Designing a minibinder against a thioredoxin-like protein

A tryptophan sits on a helix of our target, a thioredoxin-like protein from Pseudonocardiaceae. Acidic residues follow it along that helix, and a neighbouring helix contributes arginines, alanines and a tyrosine to the site. We start from a 92-residue minibinder and compare each step with the running best. All structures here, and all gains, losses and ties, are computed rather than measured.

Target sequence: MLEIYVSPGCVGCRRASAYADALRQHRPDQPVRVIDLATHQGPLPDGVIGTPTYRLGGRIISLGNPAWEELLDTLDNRLNRVHDA

Starting binder: MSLEEALKEIIRIIEEAKKTGSKSEAVREVKKVLIENKEVFEIDEEIVEKLKKASSIKELRRVIEEANQKVEGSEEVIKAYPEILAKLRKLQ

The two are predicted to dock like this:
């Protein structure tokens, strides 16, 4: 599960939302969840200190938007991990 | 041409290359569309010069990623770059 934390008025969050849309279109087997801090209930995970923040399998993989190709590389490496399946 | 028309043309070029295997022709045609429509893709002269030098799918992807990181315009232009890059990634 890839989580993308966003907030209203966030400078990079239009890009983060566009990346979520692109992932849903081109990587339908990769679950993606956009989490809006304005509506999120409960504590935020450790490391979510700003937006956008990308979290994969409980690990923060980017503070701010990564390069698109780097994001895809990270997701491709995740799919090869046997212990996380 | 408009952003939508130019994007559709780029996607058509990439999809045709997937069928024919003509990667070098795809590189030439995609960079031509990007350069000819630089205003709607928000491509500055630095990126234009890099596009002119790109000769492989890998090099083209690298330059387009740089353009992607620079774009700040409409949601439509911001979404165009991931789509192009995703299609090119599958072509390599």
């Amino acid at each position: 599960m890839l989580e993308i934390y966003v907030s209203p008025g966030c400078v990079g969050c239009r890009r983060a939302s566009a990346y979520a849309d692109a992932l849903r279109q081109h990587r339908p087997d990769q679950p993606v969840r956009v989490i809006d801090l304005a509506t999120h209930q409960g504590p935020l995970p450790d490391g979510v200190i700003g937006t956008p923040t990308y979290r994969l399998g409980g690990r923060i993989i980017s503070l701010g938007n990564p390069a698109w190709e780097e994001l895809l590389d990270t997701l491709d490496n995740r799919l090869n991990r046997v212990h996380d399946a | 041409m408009s952003l939508e028309e130019a994007l559709k043309e780029i996607i058509r070029i990439i999809e045709e290359a997937k069928k024919t295997g003509s990667k070098s022709e795809a590189v030439r045609e995609v960079k031509k569309v990007l350069i000819e429509n630089k205003e709607v893709f928000e491509i500055d002269e630095e990126i234009v010069e890099k596009l002119k030098k790109a000769s492989s799918i890998k090099e083209l992807r690298r330059v387009i990623e740089e353009a992607n990181q620079k774009v700040e315009g409409s949601e439509e232009v911001i979404k165009a770059y991931p789509e192009i890059l995703a299609k090119l990634r599958k072509l390599q």

Step 1 makes the substitutions I78W+L85Y in binder helix 5, where I78 rests against target R15 and L85 against target W68. The variant is a far poorer predicted binder. It cannot be placed reliably on the target, perhaps because one or both rings need more room than these positions offer.

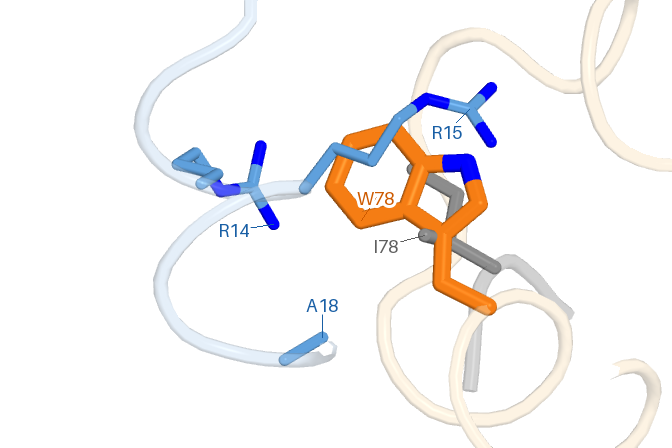
I78W beside target R14, R15 and A18, with the old side chain gray, the new one orange and target residues blue. Here and below, any dashes link polar atoms that lie close in one sampled model; a bond that most other predictions lack is treated as absent in the text.

Step 2 is P82W+R89F. Binder P82 lies against target Y19 and W68, while R89 touches target L72 and forms salt bridges with E69, D73 and D76, close to the like-charged R27. This design is expected to be a much weaker binder, and its position is uncertain. Crowding at 82 and lost charge pairing at 89 are both plausible causes.

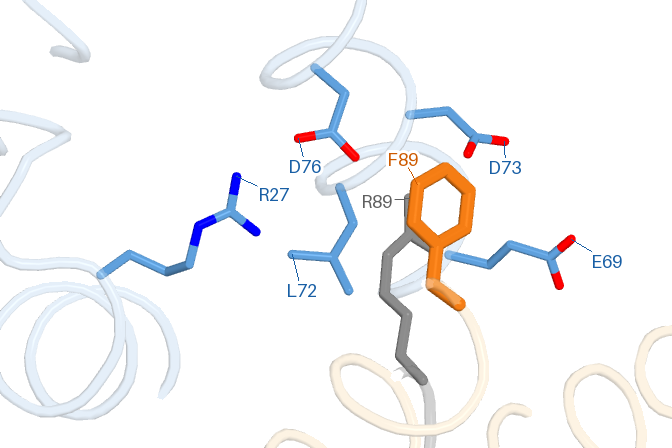
R89F with target R27, E69, L72, D73 and D76.

Step 3 tries E65N in binder helix 4. The glutamate touches target A67, W68 and E69 and hydrogen-bonds to the backbone of the latter two, despite sharing the charge of E69. Predicted binding is about the same, so we keep the starting design. Asparagine preserves those backbone bonds, suggesting that the charge is dispensable.

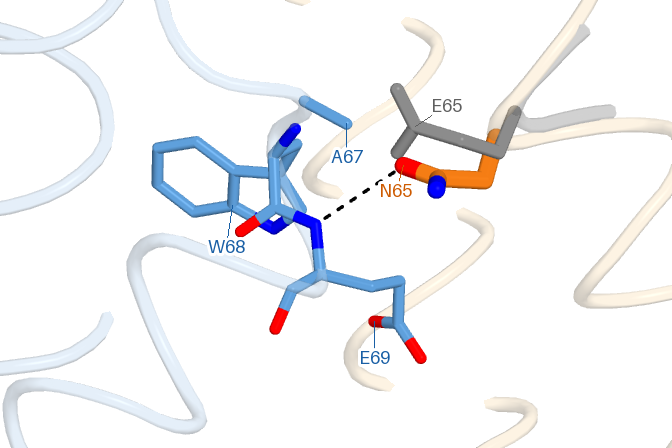
E65N with target A67, W68 and E69.

Step 4 combines N68K+V71Y+G73W, in helix 4 and the following loop. Binder N68 hydrogen-bonds to target R15 and Y19, while V71 and G73 make backbone hydrogen bonds with target R15 and R14, respectively. The result is a far poorer predicted binder, with no dependable model of the complex. Lysine may be repelled by the arginines, or the rings may distort the loop.

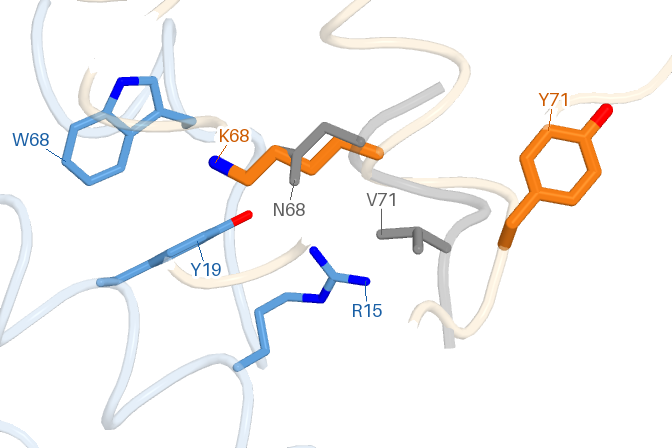
N68K+V71Y overlaid on the earlier design's pose, with target R15, Y19 and W68.

Step 5 is N68S+E83M. Binder N68 bonds to target R15 and Y19, whereas E83, in helix 5, only grazes target Q25 and H26. We expect a weaker binder. Serine keeps the bonds to R15 but loses Y19, which binder Q69 picks up, and methionine stays peripheral. These small shifts do not clearly explain the decline.

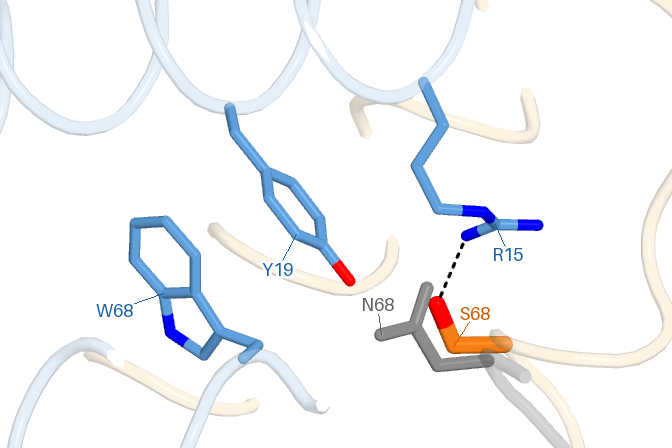
N68S with target R15, Y19 and W68.

Step 6 makes S74D, at a binder loop residue that just brushes target R14. Predicted binding is essentially unchanged, and the substitution is dropped. Aspartate also hardly reaches R14, so its complementary charge probably has little to act on.

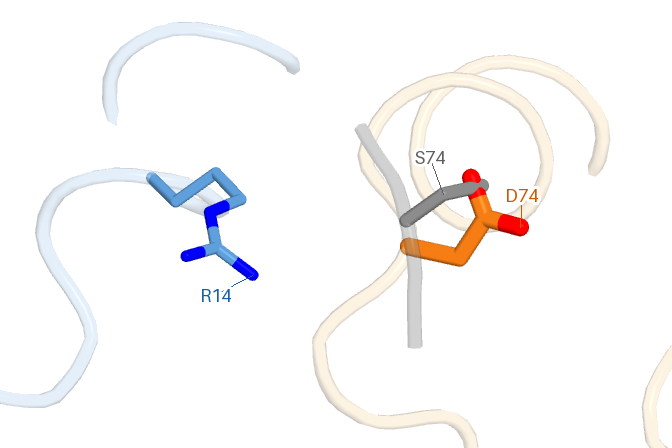
S74D with target R14.

Step 7 is V71W+P82L+K90Q. Binder V71 has its backbone bond with target R15, P82 meets target Y19 and W68, and K90 skims target H26. The variant is an equally good predicted binder and is not kept. Tryptophan retains the backbone bond, leucine adds target A18 and A22, and glutamine has no lasting contact. Binder E72 gains a salt bridge with R15 while N68 loses Y19, so gains and losses may cancel.

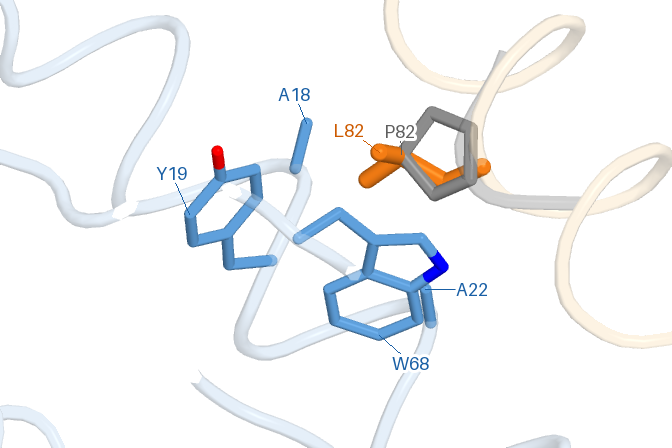
P82L with target A18, Y19, A22 and W68.

Step 8, V71A+R89Y, changes the valine bonded to target R15 and the arginine paired with the target's acidic patch. This gives a poorer predicted binder. Alanine keeps the backbone bond. Tyrosine touches target L72 and hydrogen-bonds to D76, but the salt bridges are gone, which is the likelier cause.

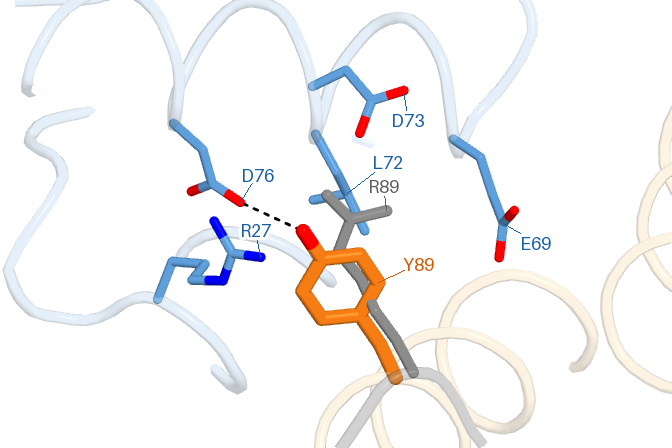
R89Y with target R27, E69, L72, D73 and D76.

Step 9 is E65L, replacing the glutamate that bonds to the backbone of target W68 and E69. The design is expected to be a weaker binder. Leucine still touches both residues but cannot accept their hydrogen bonds, and binder R89 loses its bridge to E69. Comparison with E65N suggests that this position needs a polar group that reaches the backbone.

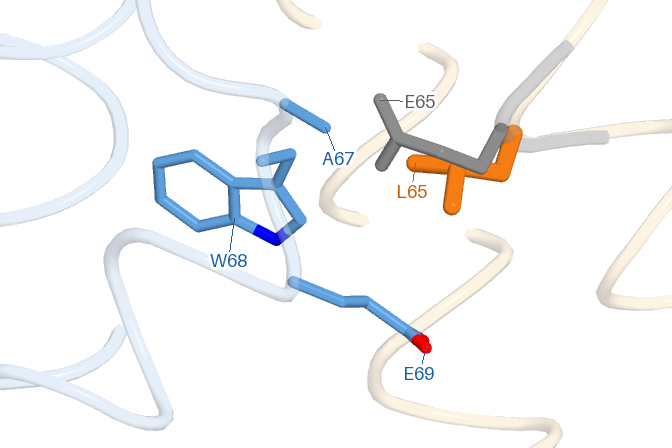
E65L with target A67, W68 and E69.

Step 10 makes P82A+L85A. Both old residues lean on target W68, and P82 also meets target Y19. This is a better predicted binder and becomes the running best. Binder A82 contacts W68 and forms a backbone hydrogen bond with it, A85 scarcely reaches the target, and I78 gains target A18 and Y19. Smaller side chains may let helix 5 settle more snugly, and removing proline may regularize it, though neither substitution is tested alone.

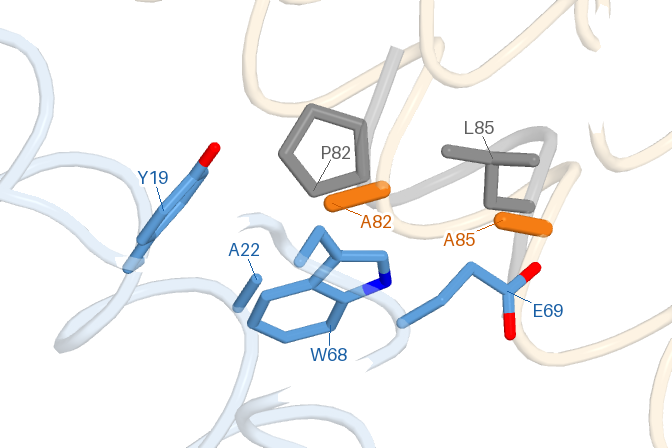
P82A+L85A with target Y19, A22, W68 and E69.

Step 11 adds Q69F+A86V+R89F. Binder Q69 lightly touches the target around Y19 and A67, A86 grazes target W68 and L72, and R89 bridges to the acidic patch. A much weaker binder is expected, and no trustworthy arrangement emerges. Losing the arginine is again a likely contributor.

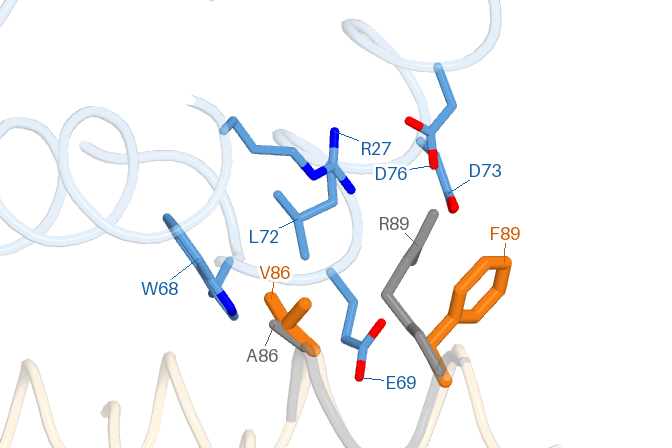
A86V+R89F overlaid on the earlier design's pose, with target R27, W68, E69, L72, D73 and D76.

Step 12 is E65S+E75M+A82L. Binder E65 bonds to the target backbone, E75 in helix 5 lies on target R14 and A18, and A82 meets target W68. The outcome is a far poorer predicted binder. Methionine and leucine touch more of the target, but the backbone bonds at 65 and 82 disappear and binder I78 leaves target Y19. Serine is probably too short, and leucine may prop the helix away.

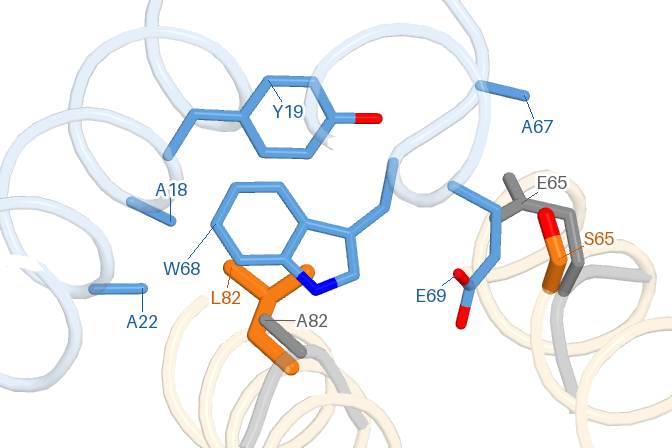
E65S+A82L with target A18, Y19, A22, A67, W68 and E69.

Step 13 tries I78A+A85L+R89E. Binder I78 covers target R15, A18 and Y19, A85 is marginally in touch with W68 and E69, and R89 pairs with the acids. We expect a far weaker binder. Its contacts cannot be assigned, but glutamate should repel the acidic patch, and alanine offers less nonpolar surface than isoleucine.

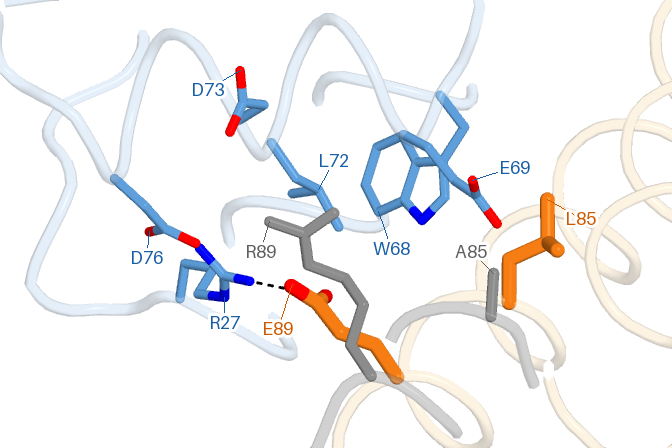
A85L+R89E with target R27, W68, E69, L72, D73 and D76.

Step 14 is R61N+N68Q+I78L. Binder R61, in helix 4, forms a salt bridge with target E69, N68 bonds to target R15, and I78 covers R15, A18 and Y19. The variant is a much poorer predicted binder, with no reliable placement. The lost charge may matter, as may the altered reach and shape of the two conservative replacements.

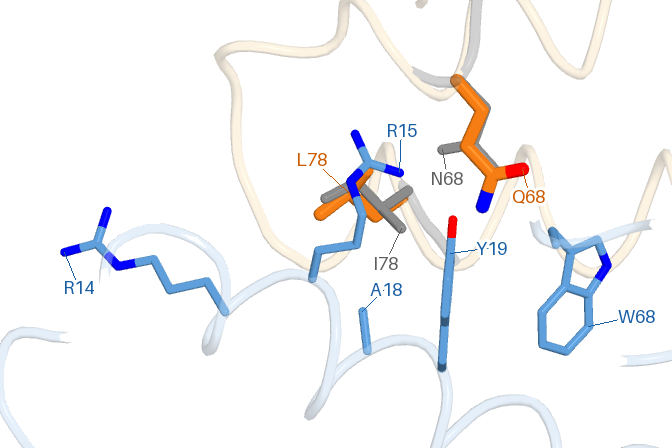
N68Q+I78L overlaid on the earlier design's pose, with target R14, R15, A18, Y19 and W68.

Step 15 makes V71Q+I78D, at the valine bonded to target R15 and the isoleucine lying across R15, A18 and Y19. This is expected to be a far weaker binder, and the complex is unresolved. Since position 71 keeps its backbone bond with other side chains, the stronger suspect is a charge placed against nonpolar surface at 78.

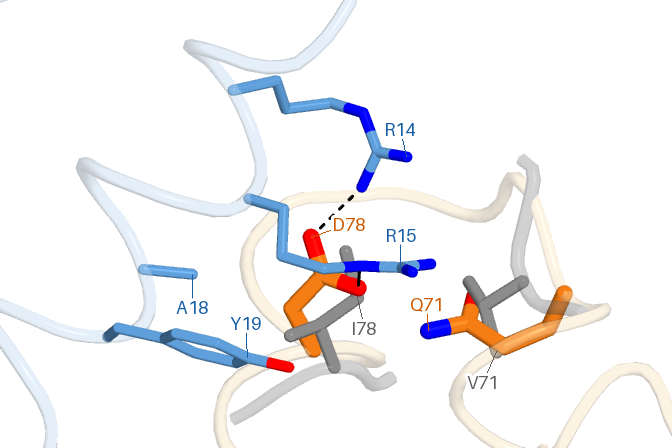
V71Q+I78D with target R14, R15, A18 and Y19.

Step 16 combines S56T+E65N+G73D. Binder loop residue S56 has no persistent contact, E65 bonds to the backbone of target W68 and E69, and G73 now only brushes target R14. The result is a better predicted binder, and all three substitutions join the running best. T56 stays clear of the target, N65 keeps the bond to E69, binder D73 grazes R14, and binder Q69 settles against target A67. Less negative charge near E69 and more near R14 may help, but E65N alone was neutral earlier, so the credit is uncertain.

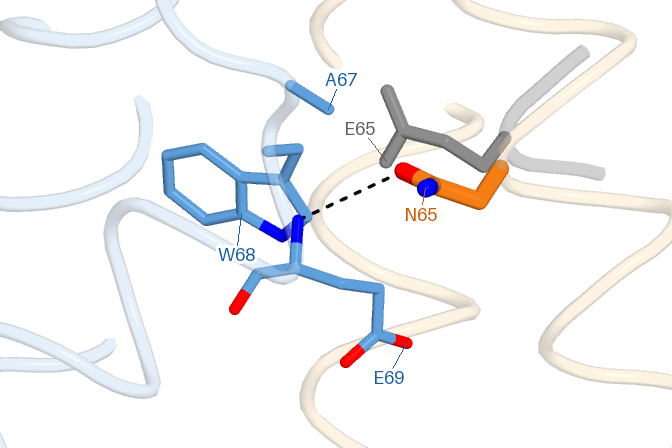
E65N with target A67, W68 and E69.

Step 17 is Q69Y+I78R. Binder Q69 now hydrogen-bonds to target Y19 and touches A67, while I78 still covers R15, A18 and Y19. We get a far poorer predicted binder that cannot be positioned with confidence. Arginine beside target R15 probably brings repulsion, and tyrosine may not fit the glutamine's space.

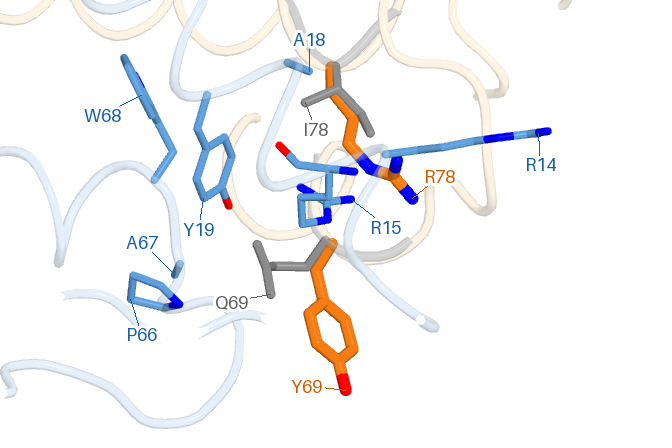
Q69Y+I78R overlaid on the earlier design's pose, with target R14, R15, A18, Y19, P66, A67 and W68.

Step 18 makes R61K+I78L+A86L. Binder R61 bridges to target E69, I78 covers R15, A18 and Y19, and A86 hardly reaches target H26 and W68. A much weaker binder is expected. K61 loses the bridge, and L78 shifts to target R14 and R15, leaving A18 and Y19. L86 meets target A22, H26, R27, W68 and L72, but binder N65 and Q69 lose their hydrogen bonds. The losses apparently outweigh the new packing.

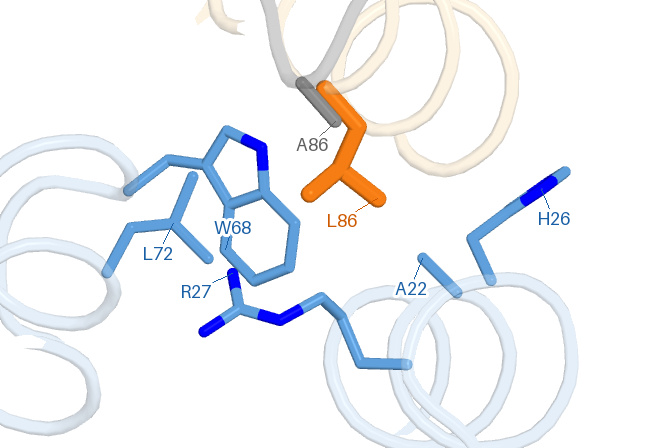
A86L with target A22, H26, R27, W68 and L72.

Step 19 tries A86L alone, replacing the alanine at the edge of target H26 and W68. It is a better predicted binder and is kept. Leucine nestles against target H26, R27, W68 and L72, probably filling space that alanine leaves empty. The decline in step 18 therefore points to R61K, I78L or both, and shows how a useful substitution can be masked by its companions.

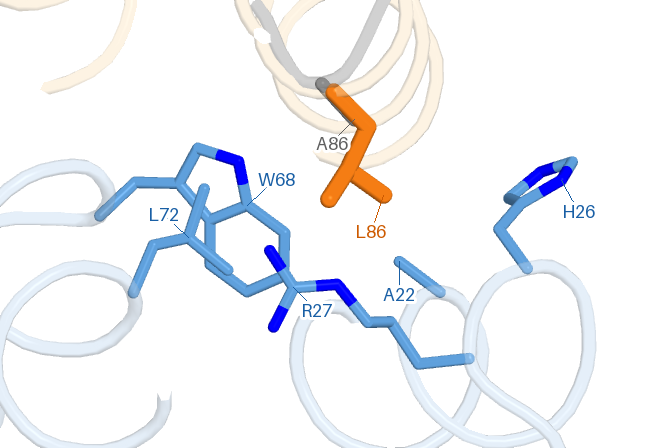
A86L with target A22, H26, R27, W68 and L72.

The overall best carries S56T+E65N+G73D+P82A+L85A+A86L and is a far better predicted binder than the start. Its interface is modelled with confidence, and in this model binder D73 forms a salt bridge with target R14.

Final binder: MSLEEALKEIIRIIEEAKKTGSKSEAVREVKKVLIENKEVFEIDEEIVEKLKKASTIKELRRVINEANQKVEDSEEVIKAYAEIALKLRKLQ

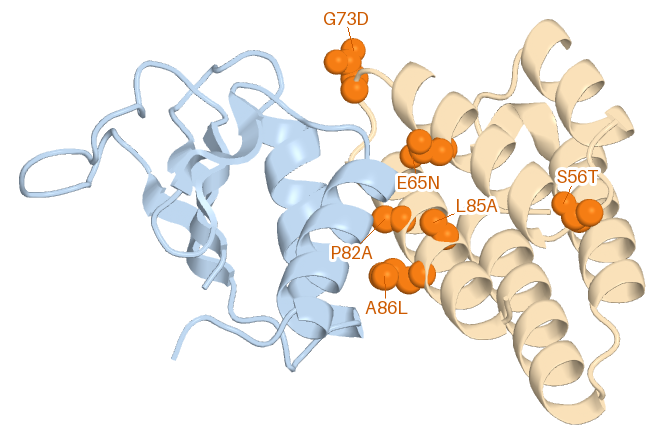
The final complex, with the target pale blue, the binder pale orange and side chains that differ from the start as orange spheres.

What does this target want? Around its W68, the predictions favor small binder residues at 82 and 85, taken together, and a leucine at 86 reaching toward target H26 and L72. They favor isoleucine at 78, across target R15, A18 and Y19, and arginine at 89, facing target E69, D73 and D76. Every variant replacing either is a poorer predicted binder, although each carries other substitutions too.

In helix 4 and the loop, the favored binder residues are mostly polar: arginine at 61 for target E69, a hydrogen-bond acceptor such as asparagine at 65 for the target backbone, asparagine at 68 for target R15, and possibly aspartate at 73 for target R14. The predictions argue against a nonpolar side chain at 65, a charge or a change of shape at 78, loss of the positive charge at 89, and large aromatic rings at 78, 82 or 85.